A helical minibinder for YceD, one design at a time

The starting design was a 68-residue, three-helix minibinder set against the large ribosomal RNA subunit accumulation protein YceD from a gammaproteobacterium. Every structure and outcome here was computed, and none was confirmed by experiment.

Target sequence, possibly one domain of the protein: MSQRLPARVDPRRLAREGRQLAGRLPLASMQRLGPYLHGTEGEVEVELAFGIDVVGITYVRGSARARVELVCQRCLEPMAAELEAQFALGVVASEREGEQLPETYEPLVAGDEPIQLAGVIEDELILAMPIIARHRLEECPASERASASVSGPEAGADSHPFAILKKLKTKH

Starting binder: RRARRFYSKRTQERLQEIVEQLKEYLDESDEALRRFERMAEAGEFNNEALDMLLELRHRVREERRRAQ

Predicted starting complex, target first:
């Protein structure tokens, strides 16, 4: 285990200093996300770069990666998933300032108090969660060809309306 | 009173796309889905949107489990 990130940070101070942080946060500290995982052993790998861009926007750029276990919604067996988020946050004092940010930034509203870093990272991981957790088709024990009850692109040809048209009688 | 969190247009659009896909797995009468849609219609993608997303995922999981 290389190092742990600080629990709270002052993003404006770190940005003025051009600081970079890299470290790990425990998955168990992700109290909103954790109940939706098949276990909370492990850590989130985080890289952050704080700075001020050429037009004066204070930013936090970074990434978060975690290997988690989810339940496959096709076969109901545990599955490993990689959550990976890349983000660029613009630090603003209010929603009004956030509305004026370039589209390249997500607003991070921060006052004078330090912010909880884990909460910011947790938001990004929640957004990185797959919509529906499923094994890849080739890896799913219950779905050797995109599930036996679901037509694949190749299997759908027999149920196509065109196939029905081939059965029409010839007319005079 | 509570510190307000809000999300960029890009994040709001992503959240809406996720809900559209989740509708394929939930009944239109699902209370969590209807609550999320009211939040979206009111333009209030803010403090609770991510928590609602987690709840919707849980609802899909429960619907799938019941069907087994």
């Amino acid at each position: 285990m290389s190092q742990r990130l600080p629990a709270r940070v002052d993003p404006r101070r770190l940005a003025r200093e051009g600081r970079q942080l890299a470290g790990r946060l425990p998955l168990a500290s992700m109290q909103r996300l954790g109940p939706y995982l098949h276990g909370t052993e492990g850590e989130v790998e985080v890289e952050l770069a704080f700075g001020i861009d050429v037009v004066g926007i204070t930013y936090v750029r970074g990434s978060a990666r975690a290997r988690v276990e989810l339940v496959c919604q096709r076969c109901l067996e545990p599955m490993a998933a990689e959550l990976e988020a890349q983000f660029a946050l613009g630090v603003v004092a209010s929603e009004r300032e956030g509305e004026q940010l370039p589209e390249t930034y997500e607003p991070l509203v921060a006052g004078d108090e330090p912010i909880q870093l884990a909460g910011v990272i947790e938001d990004e991981l929640i957004l990185a969660m797959p919509i529906i957790a499923r094994h890849r088709l080739e890896e799913c024990p219950a779905s050797e060809r995109a599930s036996a009850s679901v037509s694949g692109p190749e299997a759908g040809a027999d149920s196509h309306p065109f196939a029905i048209l081939k059965k029409l009688k010839t007319k005079h | 009173r509570r510190a307000r969190r809000f999300y960029s247009k890009r994040t709001q659009e992503r959240l809406q796309e996720i809900v559209e896909q989740l509708k394929e797995y939930l009944d239109e009468s699902d209370e969590a889905l209807r609550r999320f849609e009211r939040m979206a219609e009111a333009g209030e993608f803010n403090n609770e949107a991510l928590d609602m997303l987690l709840e919707l995922r849980h609802r899909v999981r429960e619907e799938r489990r019941r069907a087994q």

The binder lay on the target with its first and third helices. In the first, I18, L22 and Y25 covered the target's I131 and I132. In the third, L50 and L54 sat against the target's L33, Y36, I126 and L127, while R57 hydrogen-bonded to the target backbone nearby. The binder's N-terminal loop reached toward the target's E95, E106 and D123.

The first design changed that loop with Y7F/S8G. Y7 had only grazed the target's E106, whereas S8 had hydrogen-bonded to it through both backbone and side chain. The pair was predicted to be advantageous and was carried forward. G8 kept the backbone bond, and the binder's K9 gained a salt bridge to the target's E103. Glycine's flexibility may have helped the loop settle, although the two substitutions cannot be separated.

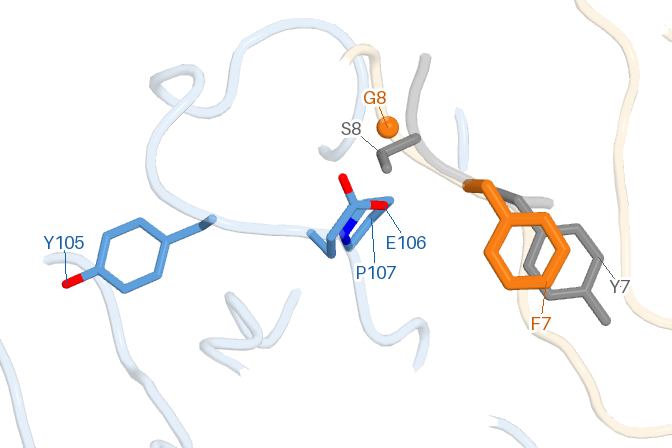
Y7F/S8G beside the target's Y105, E106 and P107, with old side chains in gray, new ones in orange and target residues in blue. Only one of the repeated predictions is pictured each time, with dashes for its possible hydrogen bonds; some don't hold up in repeat predictions, and the text doesn't count them.

E24R reversed a charge in the first helix, where the glutamate had no lasting contact with the target. It was predicted to be tolerated, and the best design so far stayed unchanged. The arginine found no partner either, which probably explains the indifference.

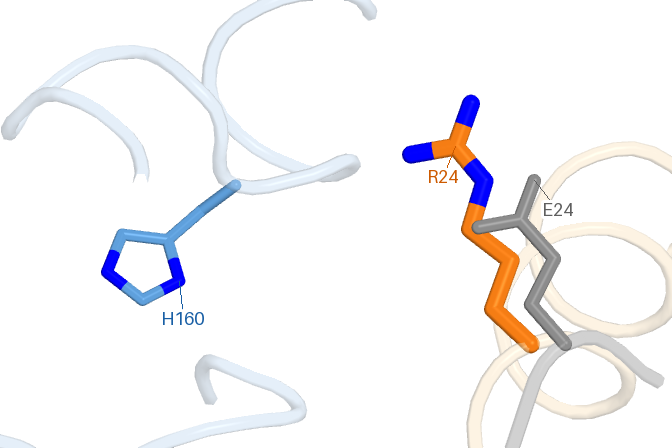
E24R, with the target's H160.

F6Y/E24Q revisited that position and added a hydroxyl to F6, whose ring had rested on the target's E95, G98, P107 and V109. The prediction was neutral, and neither change was kept. The binder shifted and Y6 retained only E95, suggesting that the ring's broader contacts were dispensable.

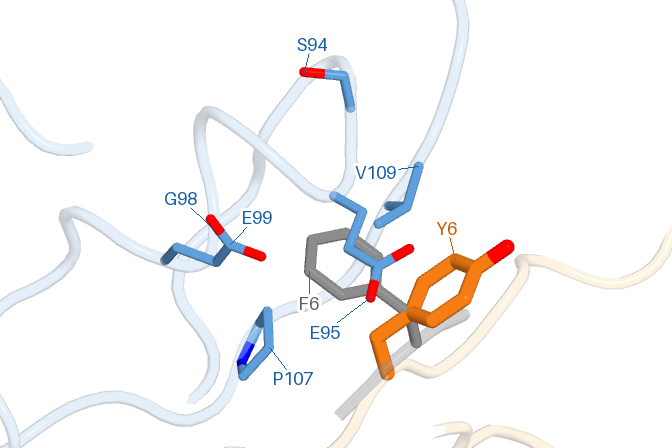
F6Y among the target's E95, G98, P107 and V109.

In the third helix, R61F replaced an arginine that had leaned against the target's V71 and Q73. This single substitution was predicted to be advantageous and joined the best design so far. The phenylalanine kept those neighbors and also reached the target's L76. An aromatic ring likely suits this largely greasy patch better than a flexible, charged side chain.

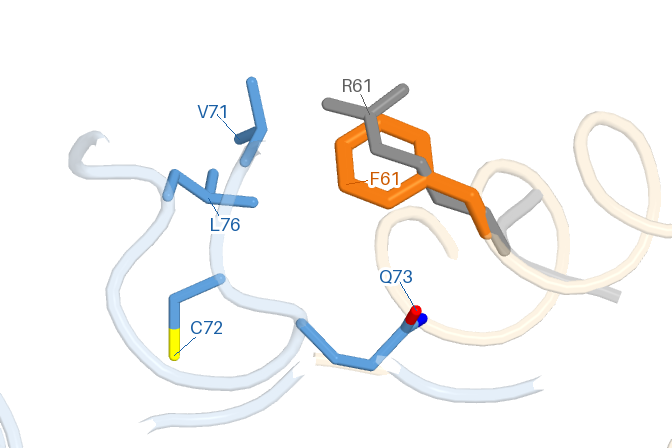
R61F beside the target's V71, C72, Q73 and L76.

Next came R10K/E24R/N47T/R64I. R10 had brushed the target's Q86 and E106, E24 was free, and N47 had a backbone hydrogen bond to the target's R32. R64 lay on the target's Q73, close to another positive charge, its R134. The combination was predicted to be advantageous, and all four were retained. T47 preserved the backbone bond, while I64 stayed on Q73 without the charge. Relief of repulsion is a plausible reason, but R64I was never tested alone.

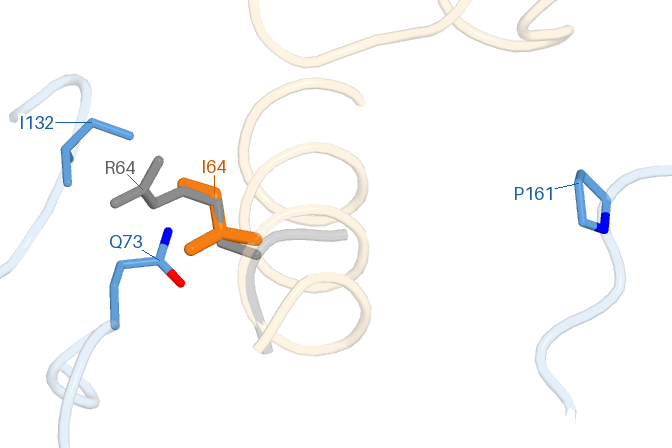
R64I with the target's Q73, I132 and P161.

H58Q altered a histidine lying against the target's Y36. The predicted effect was neutral, so histidine stayed. Glutamine made the same contact, implying that a ring is not required there.

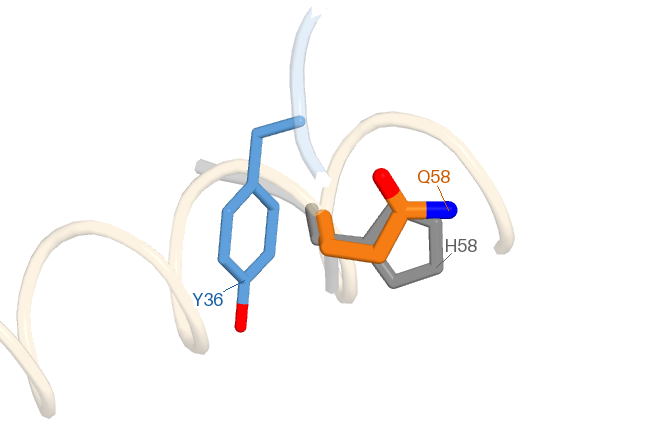
H58Q next to the target's Y36.

L50F/D51S/F61P changed three contacts of the third helix. L50 had nestled against the target's D123, I126 and L127, D51 had formed a salt bridge with its R32, and F61 had covered its V71, Q73 and L76. The design was predicted to be severely damaging and was discarded. F50 kept the leucine's neighbors, but S51 lost the bridge and P61 scarcely reached L76. Proline is a natural suspect, since it removes the ring and tends to break helices, though all three changes may have contributed.

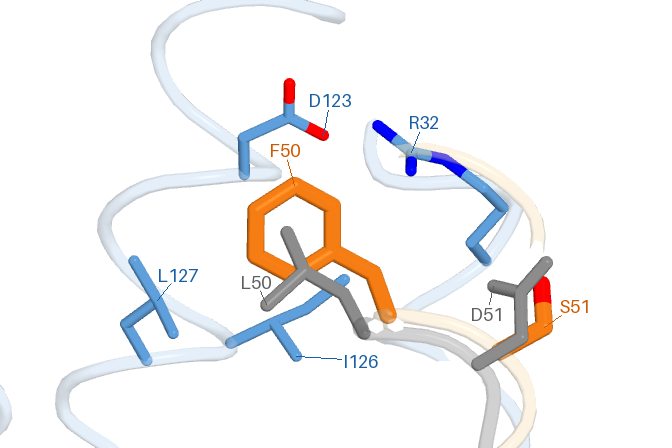
L50F/D51S near the target's R32, D123, I126 and L127.

R5H/T11Y/Y25I/Q68E spanned the binder. R5 had paired with the target's D123, T11 had hydrogen-bonded to its E106 and touched L127, Y25 had rested on its I132, and Q68 had skimmed its Q73 and R74. Together they were predicted to be damaging and were dropped. H5 turned to the target's E95, Y11 added a hydrogen bond to its E124, and I25 stayed on I132, but the binder moved. The bulky tyrosine or the loss of R5's salt bridge may have disturbed the fit.

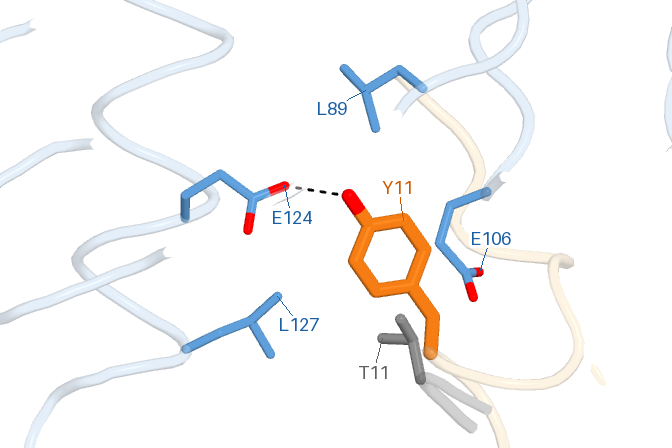
T11Y with the target's L89, E106, E124 and L127.

L53F enlarged a third-helix residue that had only just reached the target's I126. It was predicted to be tolerated and was not adopted. The ring spread over the target's I126, M129 and I131, while the binder's L22 lost touch with I131. One contact may simply have been traded for another.

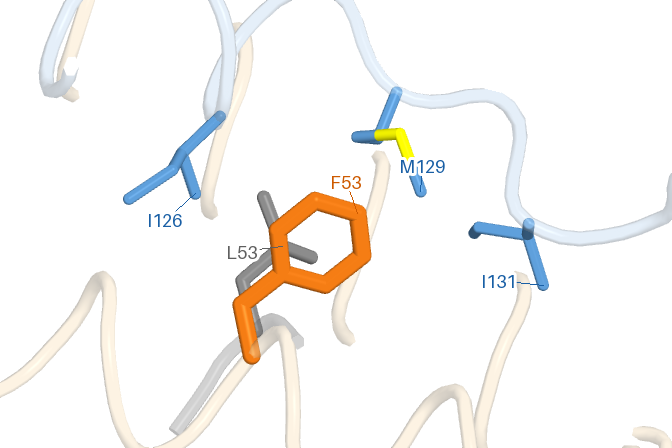
L53F against the target's I126, M129 and I131.

K10M/L15F/Y25V concerned the first helix, where K10 had grazed the target's E103 and E106, L15 had sat on its L127, and Y25 on its I132. The predicted result was severely damaging, and the design was set aside. Neither F15 nor V25 held on to the target, and the binder changed position. The helix seems to have lost hydrophobic support at both ends, though no single substitution can be blamed.

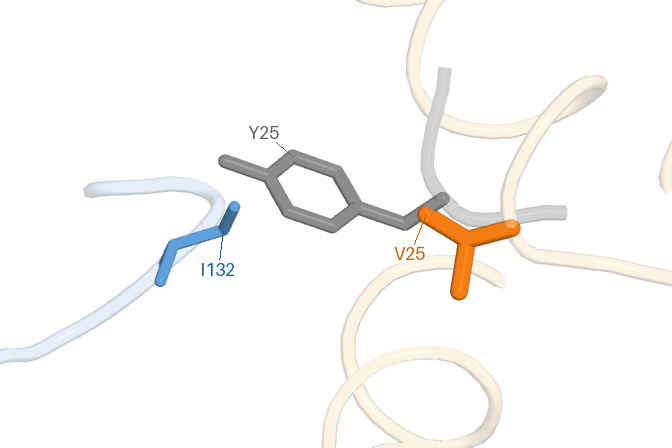
Y25V and the target's I132.

In L22I/L50Y/Q68S, the two leucines had been touching the target's I131 and its D123, I126 and L127, respectively, while Q68 was peripheral. This set was predicted to be damaging and was rejected. I22 and Y50 kept the same partners, so the direct contacts explain little. As in the design containing L50F, the binder's T47 lost its backbone bond to the target's R32, which may mean that a ring at position 50 crowds this end of the helix.

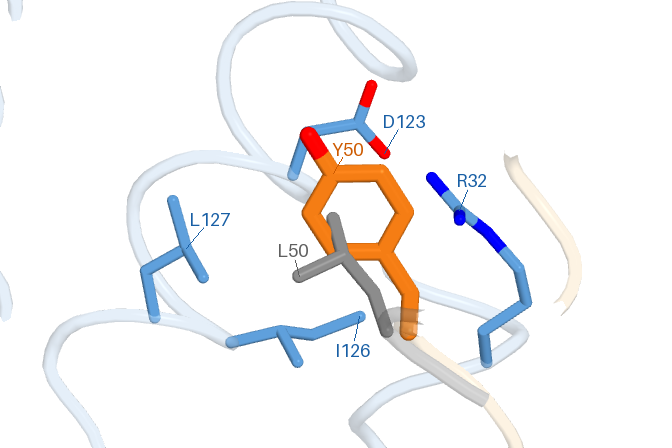
L50Y beside the target's R32, D123, I126 and L127.

E20R/A32V/N46D changed residues in the first helix, the second helix and a loop, none in regular contact with the target. Predicted binding was about the same, and the best design so far stood. The new side chains also stayed clear of the target, consistent with positions outside the interface.

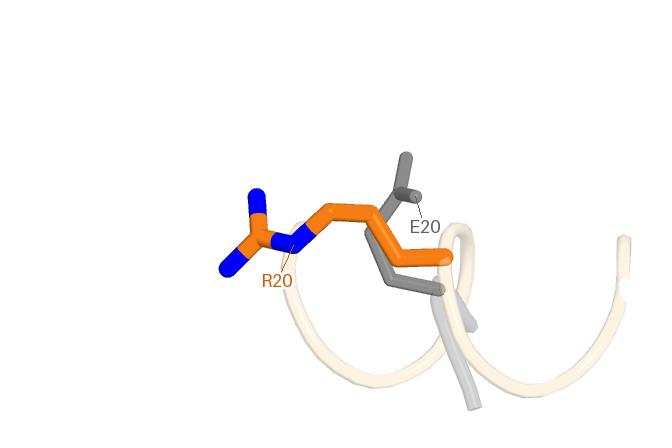
E20R, with no target residue close enough to draw.

L22A/L53F combined a smaller residue where L22 had met the target's I131 with a larger one where L53 had brushed its I126. The pair was predicted to be damaging and went no further. F53 lay on the target's I126 and M129, but A22 hardly reached I131. Because L53F alone had been tolerated, the alanine is the likely cause, perhaps by leaving a gap in the hydrophobic packing.

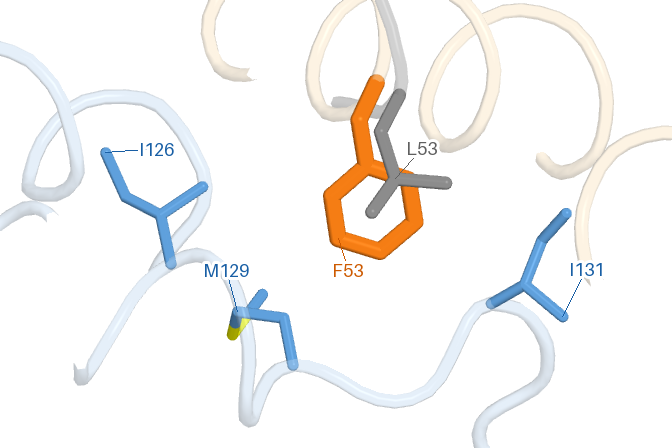
L53F with the target's I126, M129 and I131.

Q68T altered the binder's C-terminal residue, which had lightly touched the target's Q73 and R74. It was predicted to be tolerated, and glutamine was kept. Threonine made no persistent contact, so this tip probably contributes little.

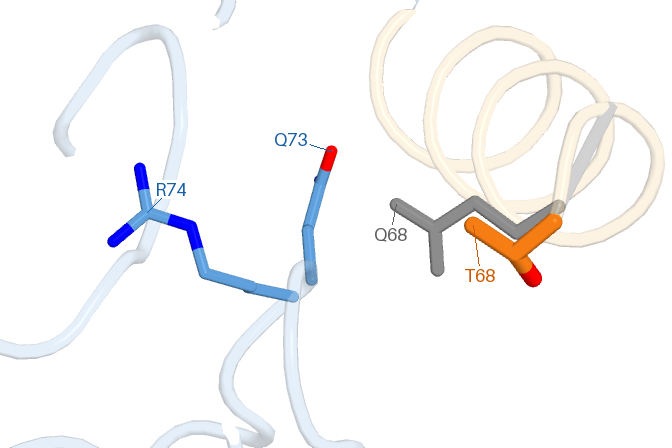
Q68T near the target's Q73 and R74.

R57N shortened a side chain that had lain along the target's M129 and hydrogen-bonded to the backbone of its P130. On its own, it was predicted to be damaging, and arginine remained. Asparagine bonded to the backbone of the target's I131 instead and lost the M129 contact. Arginine's length probably matters because it offers a nonpolar stem for packing along with a tip that donates hydrogen bonds.

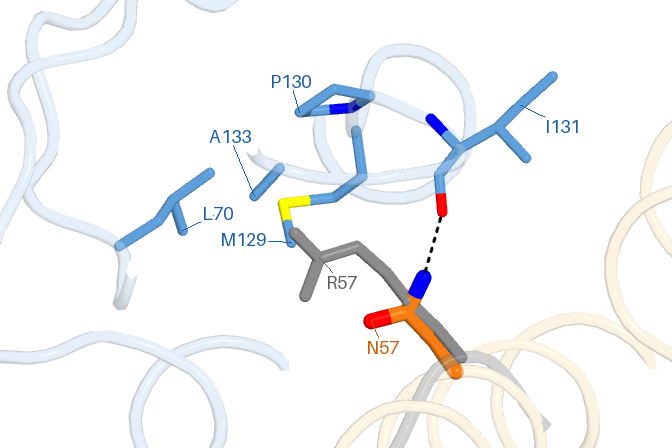
R57N among the target's L70, M129, P130, I131 and A133.

F7P/K9R/L22I/L54A mixed edge and central positions. F7 and K9 had made glancing contacts around the target's E106, L22 had touched its I131, and L54 had sat among its L33, Y36 and I126. The prediction was that this would be severely damaging, and nothing was carried forward. R9 gained a salt bridge to the target's E103, but A54 retained only Y36. Emptying that hydrophobic site is a likely cost, although P7 and I22 may share the responsibility.

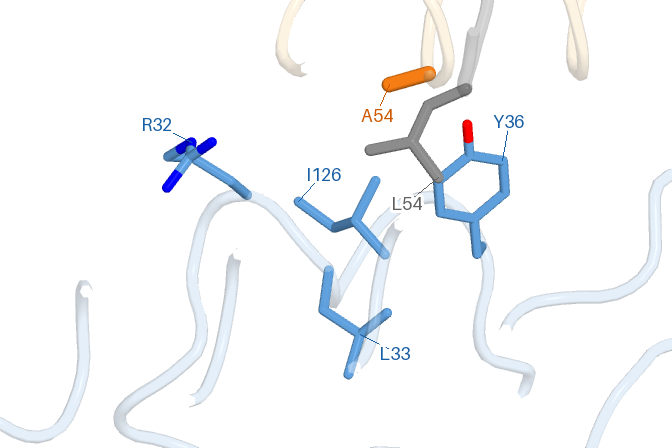
L54A with the target's R32, L33, Y36 and I126.

D51Q removed the charge from the aspartate paired with the target's R32. This was predicted to be tolerated, leaving the best design so far as it was. Both the salt bridge and the backbone bond from the binder's T47 to R32 disappeared. Neither appears essential, so their loss alone is unlikely to explain the earlier damage.

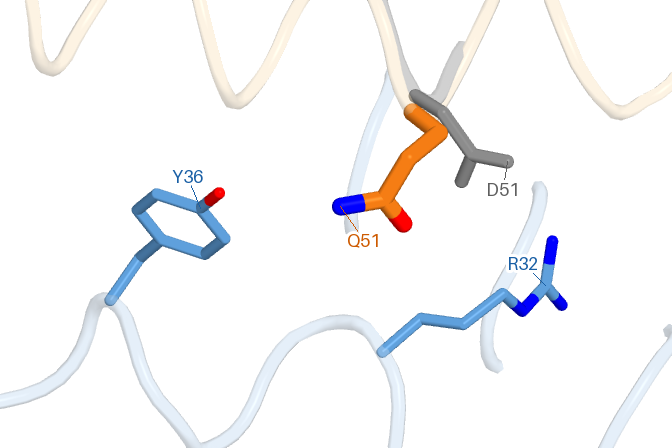
D51Q beside the target's R32 and Y36.

F6N/E13R/Q16L returned to the N-terminal region. F6 had covered the target's E95, G98, P107 and V109, while E13 and Q16 had no regular partners. The trio was predicted to be advantageous and became the best design so far. N6 hydrogen-bonded to E95, R13 formed a salt bridge with the target's E103, and L16 remained free. A hydrogen-bond donor and a positive charge plausibly suit this acidic surface, though their shares are unknown.

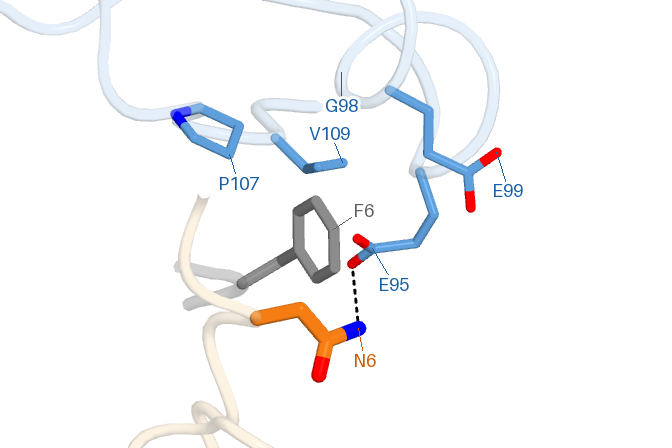
F6N among the target's E95, G98, E99, P107 and V109.

L22A/F45V/N46D trimmed the leucine on the target's I131 and changed two loop residues that had stayed off the target. It was predicted to be damaging and was not kept. A22 lost I131, as did the binder's I18, and its L15 came away from the target's L127. Since N46D had been part of a tolerated design, L22A is again a suspect, though F45V could have affected the binder's own fold.

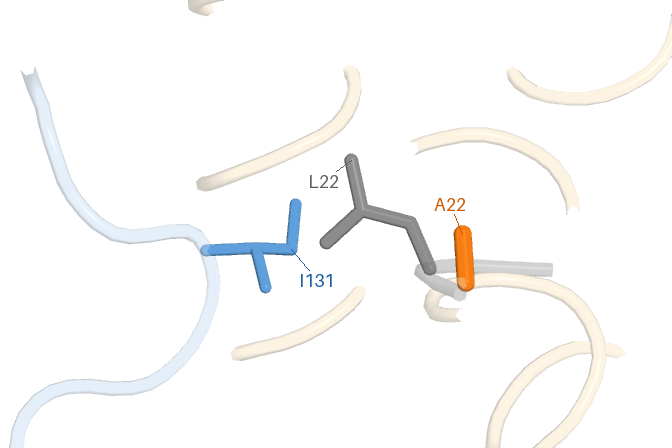
L22A and the target's I131.

The best design overall was the one completed by F6N/E13R/Q16L, which also carried Y7F/S8G, R61F and R10K/E24R/N47T/R64I. It was predicted to bind far better than the starting design, with a confidently modelled interface.

Final binder: RRARRNFGKKTQRRLLEIVEQLKRYLDESDEALRRFERMAEAGEFNTEALDMLLELRHRVFEEIRRAQ

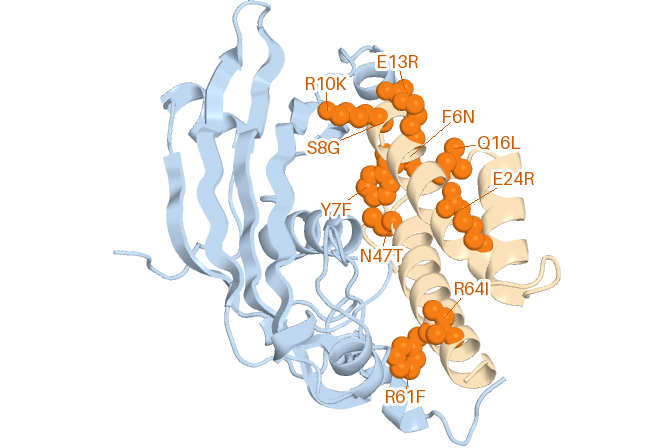
The final complex, with the target in pale blue, the binder in pale orange and side chains that differ from the start as orange spheres.

What the predictions favor for this target is a hydrophobic center with polar partners at its acidic edge. The binder's L50 and L54 cover the surface around the target's Y36, I126 and L127, while its L15, I18, L22 and Y25 run from the target's L127 to I131 and I132. The clearest evidence, from single substitutions, supports a long arginine at binder position 57, against the target's M129 and neighboring backbone, and phenylalanine at 61, against its V71, Q73 and L76. Grouped substitutions suggest glycine at binder position 8, a hydrogen-bond donor at 6, a positive charge at 13 and an uncharged, nonpolar residue at 64.

The predictions argue against shortening R57 and, less directly, against replacing L22, shrinking Y25 or L54, placing rings at 11, 15 or 50, or putting proline in the third helix. Binder positions 24, 51, 53, 58 and 68 accepted the alternatives tested singly, and as L53F showed, an added contact did not always bring better predicted binding.